# Side-chain recognition between a nanobody and a TfoX/Sxy family protein

A loop phenylalanine was the landmark of this site on a TfoX/Sxy family protein from Demequina, with residues from all three complementarity-determining regions (CDRs) of the starting nanobody gathered around it. All structures and changes in binding described here came from computation, not experiment.

Target sequence: MSTSPETIAYLLEQLEPLEASAKPMFGEYCLYFDDKVVGFVCDDTMLFSPTTASDGLPEAEAYPGSKMYRVVDADLLEDSQRLRDLVTATAALRPARKPRAKRPAKS

Starting nanobody: QLQLVESGGGLVQAGGSMRLSCAASGSITNYVMGWHRQAPGKQRELVAAIFSGSTNYDDSVKGRFTISRDNTKNTVYLQMNSLKVEDTAVYYCARGRFESSGLYDYWGQGTQVTVSS

This is the structural model for those sequences.
């Protein structure tokens, strides 16, 4: 129930020269490209946020009760050009990043 | 509609300990649970959060506060040790989803913690 830092390092290496980044979140990671959330890495598995860019990939929950994400299997992880293309296309179809937290309204 | 009810607050001397509880009217399994606090005239701030056994703490409470939960009782706890006057605040329990990146959908009414010198 966690993602190792080594998995993240390898994933980001496969994505070079894209300027992708990963933010730790409770032992897993949120993946960003072009200031967009493109997916998550959960239990050492990269998952794309669902868009038409990743139609045809297998689907799985990121955790029980989550929406379905698009799974990067071992063959896709090793196909660095296709992986980069999917990250780029996913980011192009994703909305701008949500604010982390809203300031409370003055009472 | 999910309800969160905090308890365990009160008056404590600096250096003392206190345990807060948050009872949920529904499942907390596979949700982010967080403790936040708000001192008078200040913004509400995250104190501690837990998801699937992993925890995050504000730097000001690391080593002094421990968040935990019991999924079978739908209850979240905050153990507060080595309390300081600056820990005085209303403490709120909150629930959110992992992918919501720190946005919580449900909040309790809060419990007052007052640390006297």
């Amino acid at each position: 129930m966690s993602t190792s830092p080594e998995t993240i390092a390898y994933l980001l290496e496969q994505l070079e020269p894209l300027e992708a980044s990963a933010k730790p979140m409770f032992g897993e990671y949120c993946l960003y490209f072009d200031d967009k959330v493109v997916g998550f890495v959960c239990d050492d598995t990269m998952l794309f946020s669902p868009t038409t860019a990743s139609d045809g990939l297998p689907e799985a929950e990121a955790y029980p009760g989550s929406k379905m994400y698009r799974v990067v299997d071992a063959d896709l992880l090793e196909d660095s050009q296709r992986l980069r293309d999917l990250v780029t296309a996913t980011a192009a179809l994703r909305p701008a990043r949500k604010p982390r937290a809203k300031r409370p309204a003055k009472s | 509609q999910l309800q969160l009810v905090e308890s365990g607050g009160g008056l404590v001397q600096a250096g003392g300990s206190m345990r807060l509880s948050c009872a949920a009217s529904g499942s907390i399994t596979n949700y982010v649970m967080g403790w936040h606090r708000q001192a008078p005239g200040k913004q509400r701030e995250l104190v501690a959060a837990i998801f699937s056994g992993s925890t995050n703490y504000d730097d000001s409470v690391k080593g002094r506060f421990t968040i935990s939960r019991d999924n079978t009782k739908n209850t979240v706890y905050l153990q507060m040790n080595s309390l300081k006057v600056e820990d005085t605040a209303v403490y709120y329990c909150a629930r959110g989803r992992f992918e919501s990146s720190g946005l919580y959908d449900y909040w309790g009414q809060g419990t007052q913690v007052t640390v006297s010198s």

Numbering runs sequentially along each chain and follows no antibody scheme. The landmark, target Phe26, lay against binder Val32, Ala49, Phe51, Ser54, Asn56 and Phe98. Nearby, target Tyr63 met binder Phe51, Phe98 and Glu99. Each mutant was made from, and compared with, the best design so far, called the incumbent.

## 1. Phe51Tyr + Phe98Ile

This mutant ranked far worse than the starting design. Binder Phe51 in CDR2 had packed against target Phe26 and Tyr63, while Phe98 in CDR3 had met those rings plus Met25, Glu28 and Phe40. No reliable pose emerged, and the effects of adding a hydroxyl and removing a ring could not be separated.

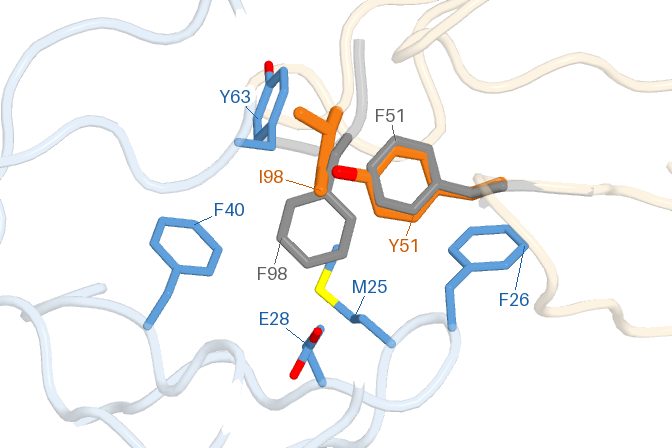
Phe51Tyr + Phe98Ile laid onto the earlier pose, with old side chains gray, new ones orange, and target Met25, Phe26, Glu28, Phe40 and Tyr63 blue. In every panel, a dashed line is a polar contact in that particular model; a bond that most other predictions lack is treated as absent in the text.

## 2. Phe98Arg + Ser101Arg

The modelled interaction became far weaker, with no dependable placement of the binder. Its Ser101 had only grazed target Met25 and Arg100, whereas Phe98 had occupied a largely nonpolar patch. Burying a charge there was plausibly costly, although either arginine could have contributed.

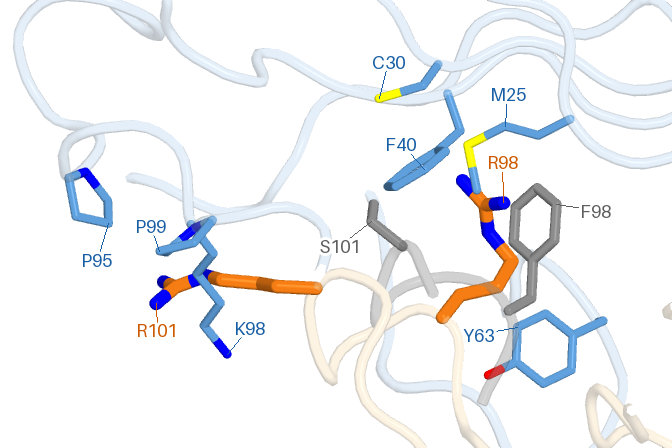
Phe98Arg + Ser101Arg laid onto the earlier pose, among target residues including Met25, Phe40, Tyr63 and Lys98.

## 3. Arg97Ala + Glu99Asp

These CDR3 substitutions ranked far worse and left the pose uncertain. Binder Arg97 had brushed target Tyr63 and Gly65, and Glu99 had lain against Phe40 and Tyr63, hydrogen-bonding to the latter. Aspartate keeps the charge but may have lacked the reach; the loss of arginine may also have mattered.

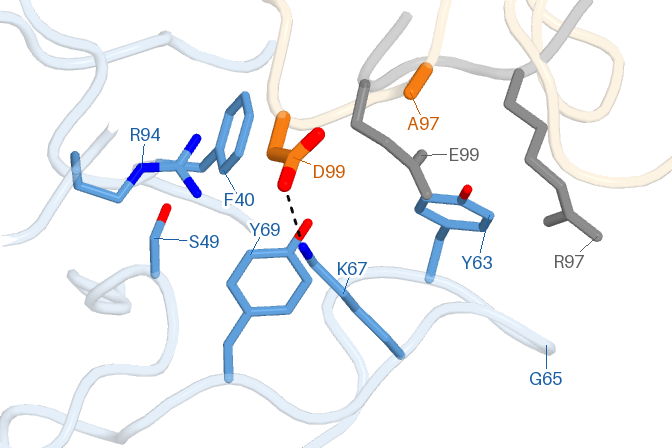
Arg97Ala + Glu99Asp near target Phe40, Tyr63, Gly65 and Tyr69.

## 4. Asn56Asp + Leu103Val

The modelled interaction became far stronger, and this mutant became the incumbent. In CDR2, Asp56 only skimmed target Phe26, against which asparagine had packed. In CDR3, Val103 met target Lys98 and Arg100, where leucine had met Arg100 and Ala101, and binder Ser101 settled against target Met25. The shorter side chain may have let CDR3 sit better, but neither substitution was tested alone.

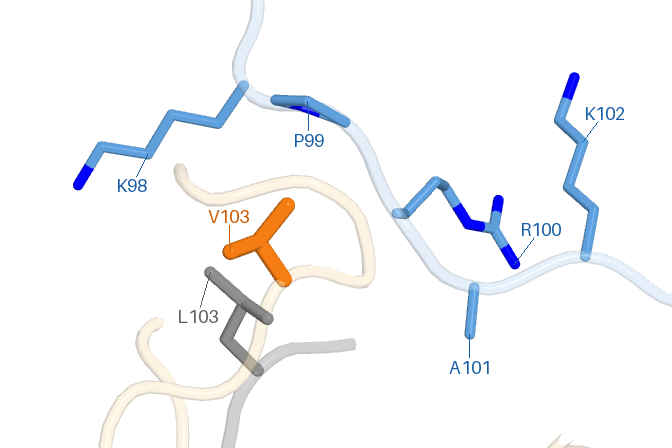
Leu103Val beside the target stretch from Lys98 to Lys102.

## 5. Phe98Leu

Leucine ranked far worse. It retained contact with target Met25, Phe26 and Tyr63 but lost Glu28, Phe40 and Cys42, all reached by the incumbent's ring. New hydrogen bonds from binder Ser101 to target Tyr32 and Arg100 did not compensate. The patch apparently required the breadth of an aromatic ring as well as nonpolar character.

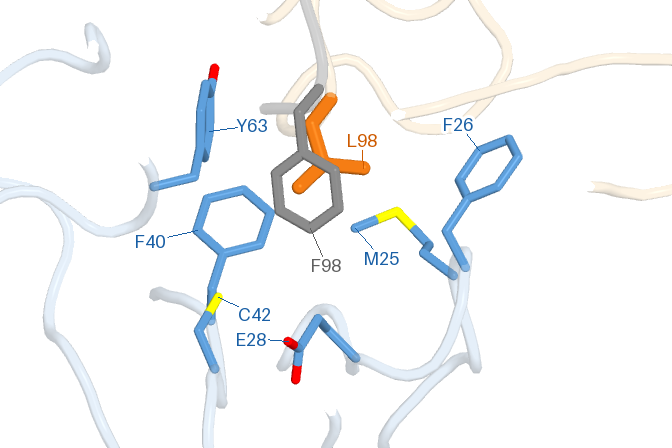
Phe98Leu among target Met25, Phe26, Glu28, Phe40, Cys42 and Tyr63.

## 6. Asn30Val + Ser54Trp

Predicted binding weakened sharply, and no convincing complex formed. Asn30 in CDR1 had contacted target Tyr63 and Pro64 and hydrogen-bonded to the Pro64 backbone, which a valine side chain cannot do. Binder Ser54 had already touched target Phe26, so tryptophan may have crowded that loop. Either change could account for the loss.

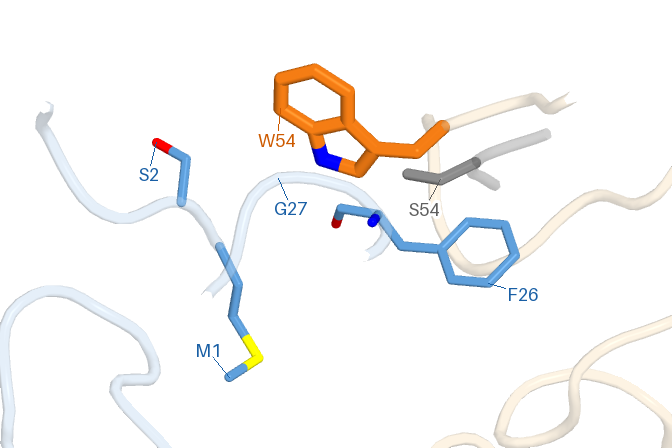
Ser54Trp near target Met1, Ser2, Phe26 and Gly27.

## 7. Ser101Asn

The ranking was essentially unchanged, and the incumbent stayed. Asparagine preserved the contact with target Met25 and added a hydrogen bond to target Tyr32, while binder Ser54 gained one to the Phe26 backbone. Such bonds replace bonds to water, which may explain the lack of net benefit.

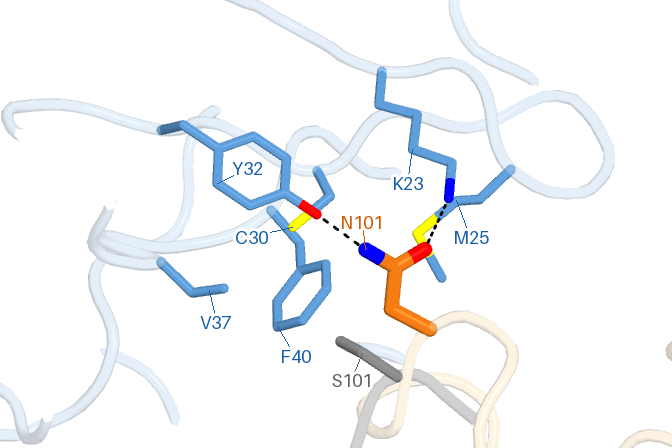
Ser101Asn with target Lys23, Met25, Tyr32 and Phe40.

## 8. Ser100Glu

This substitution ranked worse. Binder Ser100 had made no consistent contact, whereas glutamate formed a salt bridge with target Lys98 as the pose shifted. The ion pair may have been worth too little to offset the repositioning.

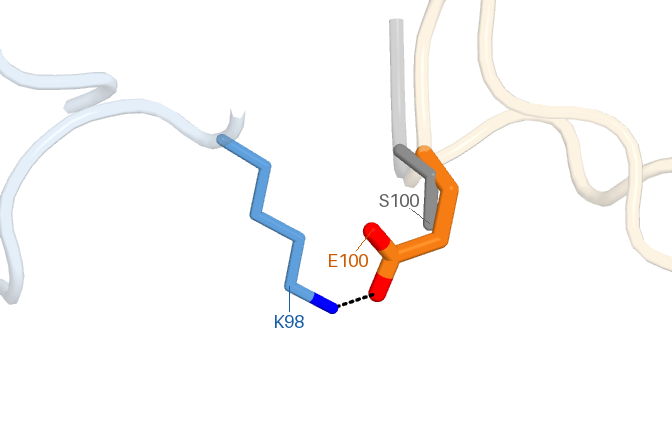
Ser100Glu beside target Lys98.

## 9. Ser52Phe

The modelled interaction grew stronger, and Phe52 was carried forward. Serine at this CDR2 position had lacked a lasting partner, but the ring reached target Met1, Tyr63 and Pro64. The pose shifted, with binder Ser54 gaining a hydrogen bond to the target Phe26 backbone and Ser101 one to Tyr32. Binder Phe98 lost target Glu28, and Val103 lost Lys98. Aromatic packing against tyrosine and proline probably helped outweigh those losses.

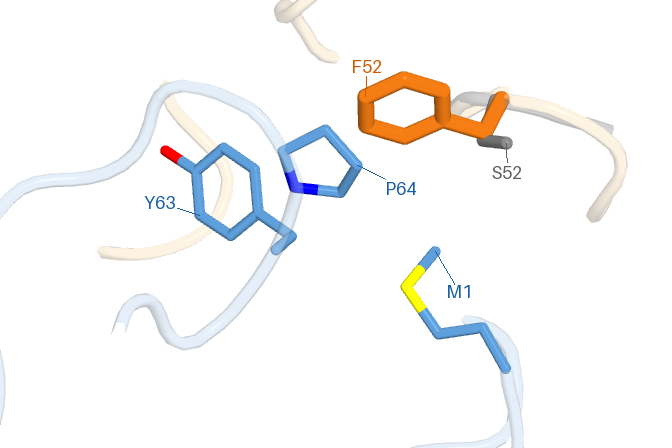
Ser52Phe with target Met1, Tyr63 and Pro64.

## 10. Phe51Val + Tyr104Phe

Against the new incumbent, this pair ranked far worse and could not be placed reliably. Binder Phe51 had contacted target Met1, Phe26 and Tyr63, while Tyr104 had scarcely reached Ala101. Valine's inability to span the target rings was the likelier cause, although it was not isolated.

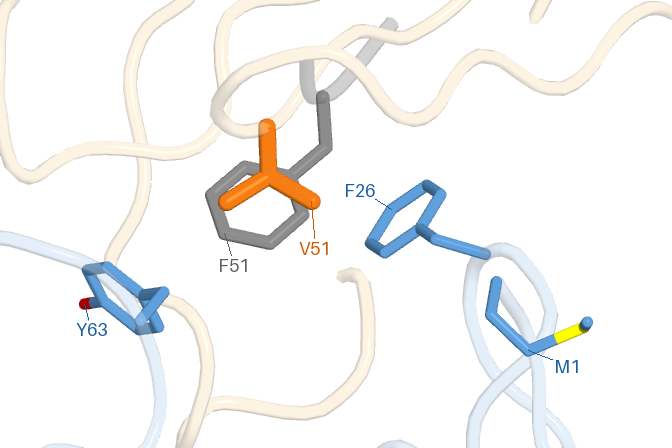
Phe51Val near target Met1, Phe26 and Tyr63.

## 11. Phe51Tyr

A single added hydroxyl made the modelled interaction far weaker. Phenylalanine had fitted against target Met1, Phe26 and Tyr63, but tyrosine gave no trustworthy pose. The site probably lacked room or a polar partner for the hydroxyl, which may also have contributed to the result of mutant 1.

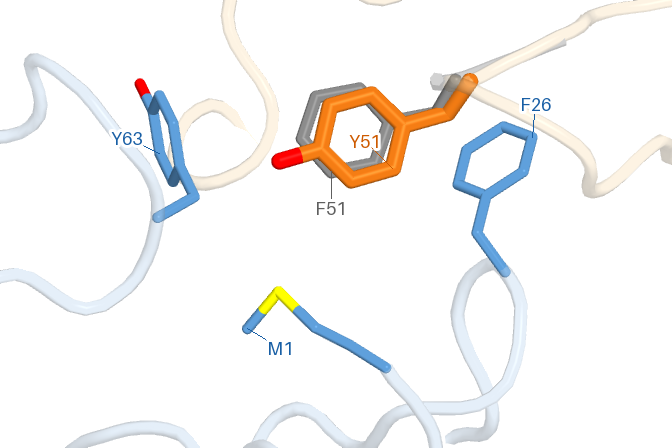
Phe51Tyr beside target Met1, Phe26 and Tyr63.

## 12. Ile50Val + Ser101Phe

The mutant ranked worse. Binder position 50 stayed at the margin of target Phe26. Phe101 spread over target Met25, Cys30, Tyr32, Val37 and Phe40 and bonded through its backbone to Arg100, but serine's hydrogen bonds to Lys23 and Tyr32 disappeared. The ring may have been too bulky, or Val50 may have supported CDR2 less well; the contacts did not settle the matter.

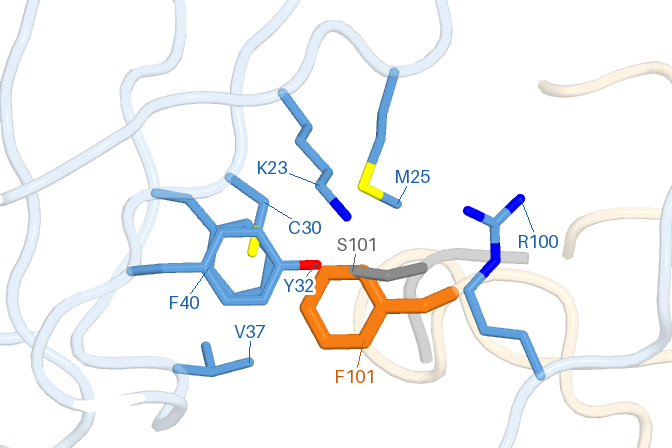
Ser101Phe among target Lys23, Met25, Cys30, Tyr32, Val37, Phe40 and Arg100.

## 13. Phe52Leu + Phe98Ser

Removing both rings weakened predicted binding greatly and left no credible pose. Binder Phe52 had covered target Met1, Tyr63 and Pro64, and Phe98 had covered Met25, Phe26, Phe40 and Tyr63. Since even leucine had fared poorly at position 98, serine was probably too small, while the share due to Leu52 remained unknown.

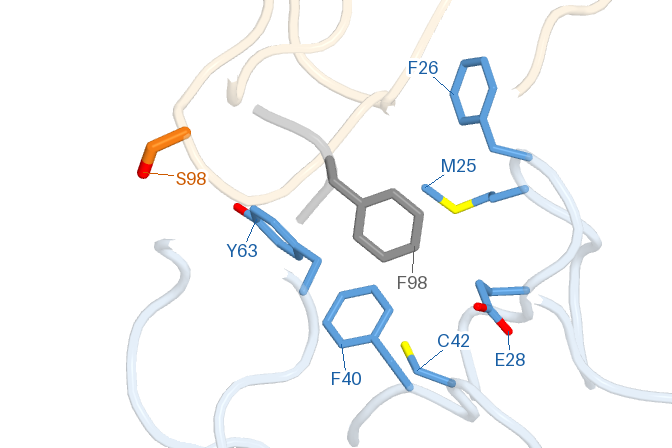
Phe98Ser laid onto the earlier pose, with target Met25, Phe26, Phe40 and Tyr63.

## 14. Val32Tyr + Gly102Gln

These larger side chains ranked far worse, with the binder's position unresolved. Its Val32 in CDR1 had rested against target Phe26, and Gly102 had lightly touched Arg100. Tyrosine may have overfilled the space beside Phe26, or glutamine may have restricted a CDR3 conformation open to glycine.

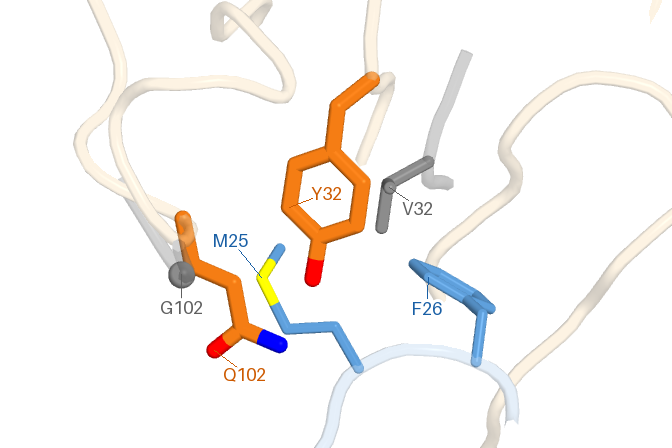
Val32Tyr + Gly102Gln with target Met25 and Phe26.

## 15. Asn30Gln + Phe98Leu

The modelled interaction was much weaker. Binder Gln30, like the incumbent's asparagine, only brushed target Tyr63, Pro64 and Gly65. Leu98 kept target Met25, Phe26 and Tyr63 but again lost Phe40. Together with mutant 5, this pointed to the missing ring as the main cause.

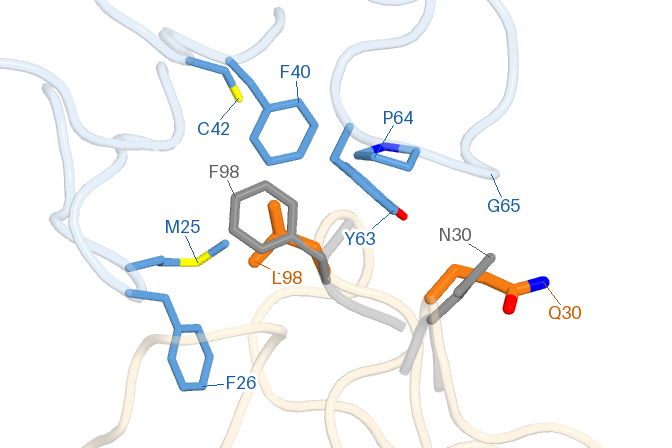
Asn30Gln + Phe98Leu near target Met25, Phe26, Phe40, Tyr63 and Pro64.

## 16. Glu99Asp

Shortening this acid weakened the modelled interaction. Aspartate still touched target Phe40 and hydrogen-bonded to Tyr69, but lost glutamate's packing and hydrogen bond with Tyr63. The pose shifted, and binder Ser101 parted from target Met25 and Tyr32, although Phe98 regained Glu28. Glutamate's extra methylene seemed to let it engage both tyrosines without displacing CDR3.

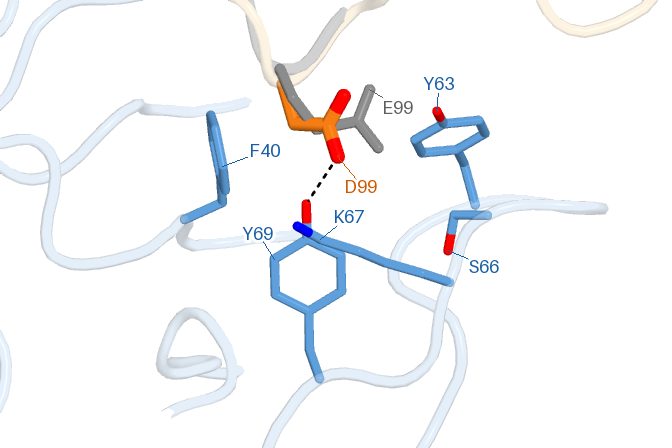
Glu99Asp with target Phe40, Tyr63, Ser66, Lys67 and Tyr69.

## 17. Ser101Val + Val103Ile

This pair ranked better and replaced the incumbent. Binder Val101 gave up the hydrogen bonds to target Lys23 and Tyr32 and nestled against Lys23, Met25 and Phe40. Ile103 kept target Arg100 but lost Ala101. A compact nonpolar group at position 101 plausibly suited the target's strand surface, though the credit belonged to the pair.

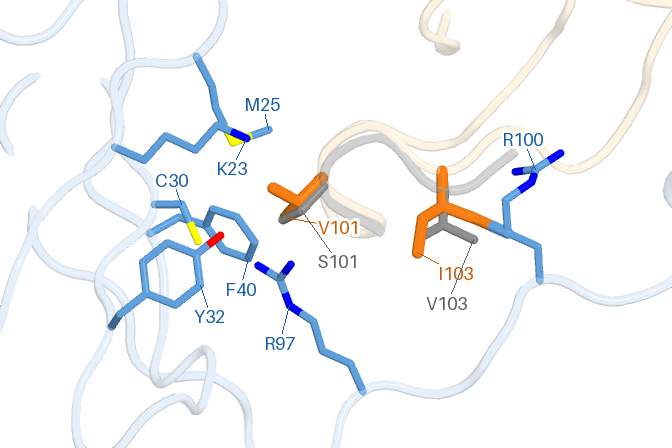
Ser101Val + Val103Ile among target Lys23, Met25, Tyr32, Phe40 and Arg100.

## 18. Ile50Tyr + Ile103Val

Predicted binding became far weaker. Binder Tyr50, like isoleucine, hardly touched target Phe26, and Val103 lost its hold on Arg100. In the shifted pose, binder Ser54 lost its hydrogen bond to the target Phe26 backbone, while Arg44 gained one to the Lys102 backbone. Earlier incumbents had tolerated Val103, so distortion of CDR2 by tyrosine was a reasonable but unproven explanation.

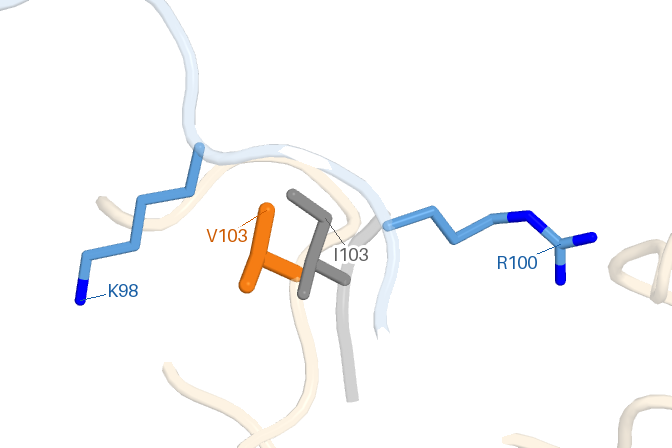
Ile103Val beside target Lys98 and Arg100.

## The resulting design and the preferences of the site

Mutant 17 was the best overall, carrying Ser52Phe + Asn56Asp + Ser101Val + Leu103Ile relative to the start. It ranked far better than the starting design, and its interface was predicted with confidence.

Final nanobody: QLQLVESGGGLVQAGGSMRLSCAASGSITNYVMGWHRQAPGKQRELVAAIFFGSTDYDDSVKGRFTISRDNTKNTVYLQMNSLKVEDTAVYYCARGRFESVGIYDYWGQGTQVTVSS

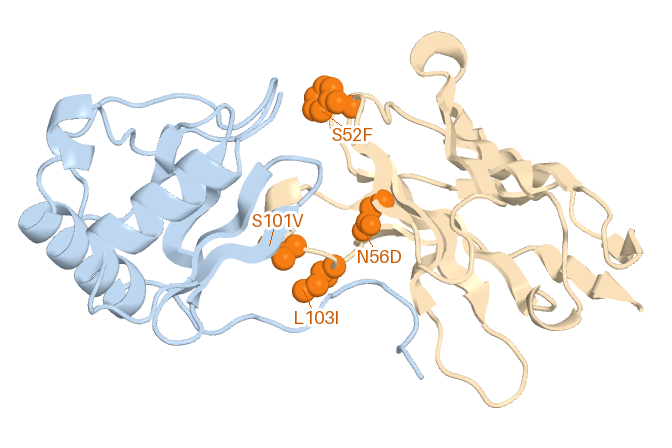
The whole final complex, with the target pale blue, the binder pale orange, and side chains that differ from the start as orange spheres.

The predictions favored an aromatic core, with binder Phe51 spanning target Phe26 and Tyr63, Phe98 joining those rings to Met25 and Phe40, and Phe52 covering Tyr63 and Pro64. The binder's smaller Val32, Ala49 and Ser54 completed the setting around Phe26, with Ser54 and Asn30 hydrogen-bonding to the target backbone. Glutamate was preferred to aspartate at binder position 99, apparently for its reach to Tyr63.

At the edge, the models favored branched nonpolar residues, with binder Val101 on the target's strands and Ile103 against Arg100, while framework Trp107 met target Pro104. Val101, Ile103 and Asp56 were supported only by paired substitutions.

The clearest things to avoid were a hydroxyl on binder Phe51 and the loss of the ring at position 98. Bulky residues at binder positions 32, 50, 54 and 101 also fared poorly, though always alongside another change. An extra peripheral hydrogen bond or salt bridge did not by itself improve the ranking; the predictions chiefly favored close, well-sized nonpolar packing around the target's aromatic residues.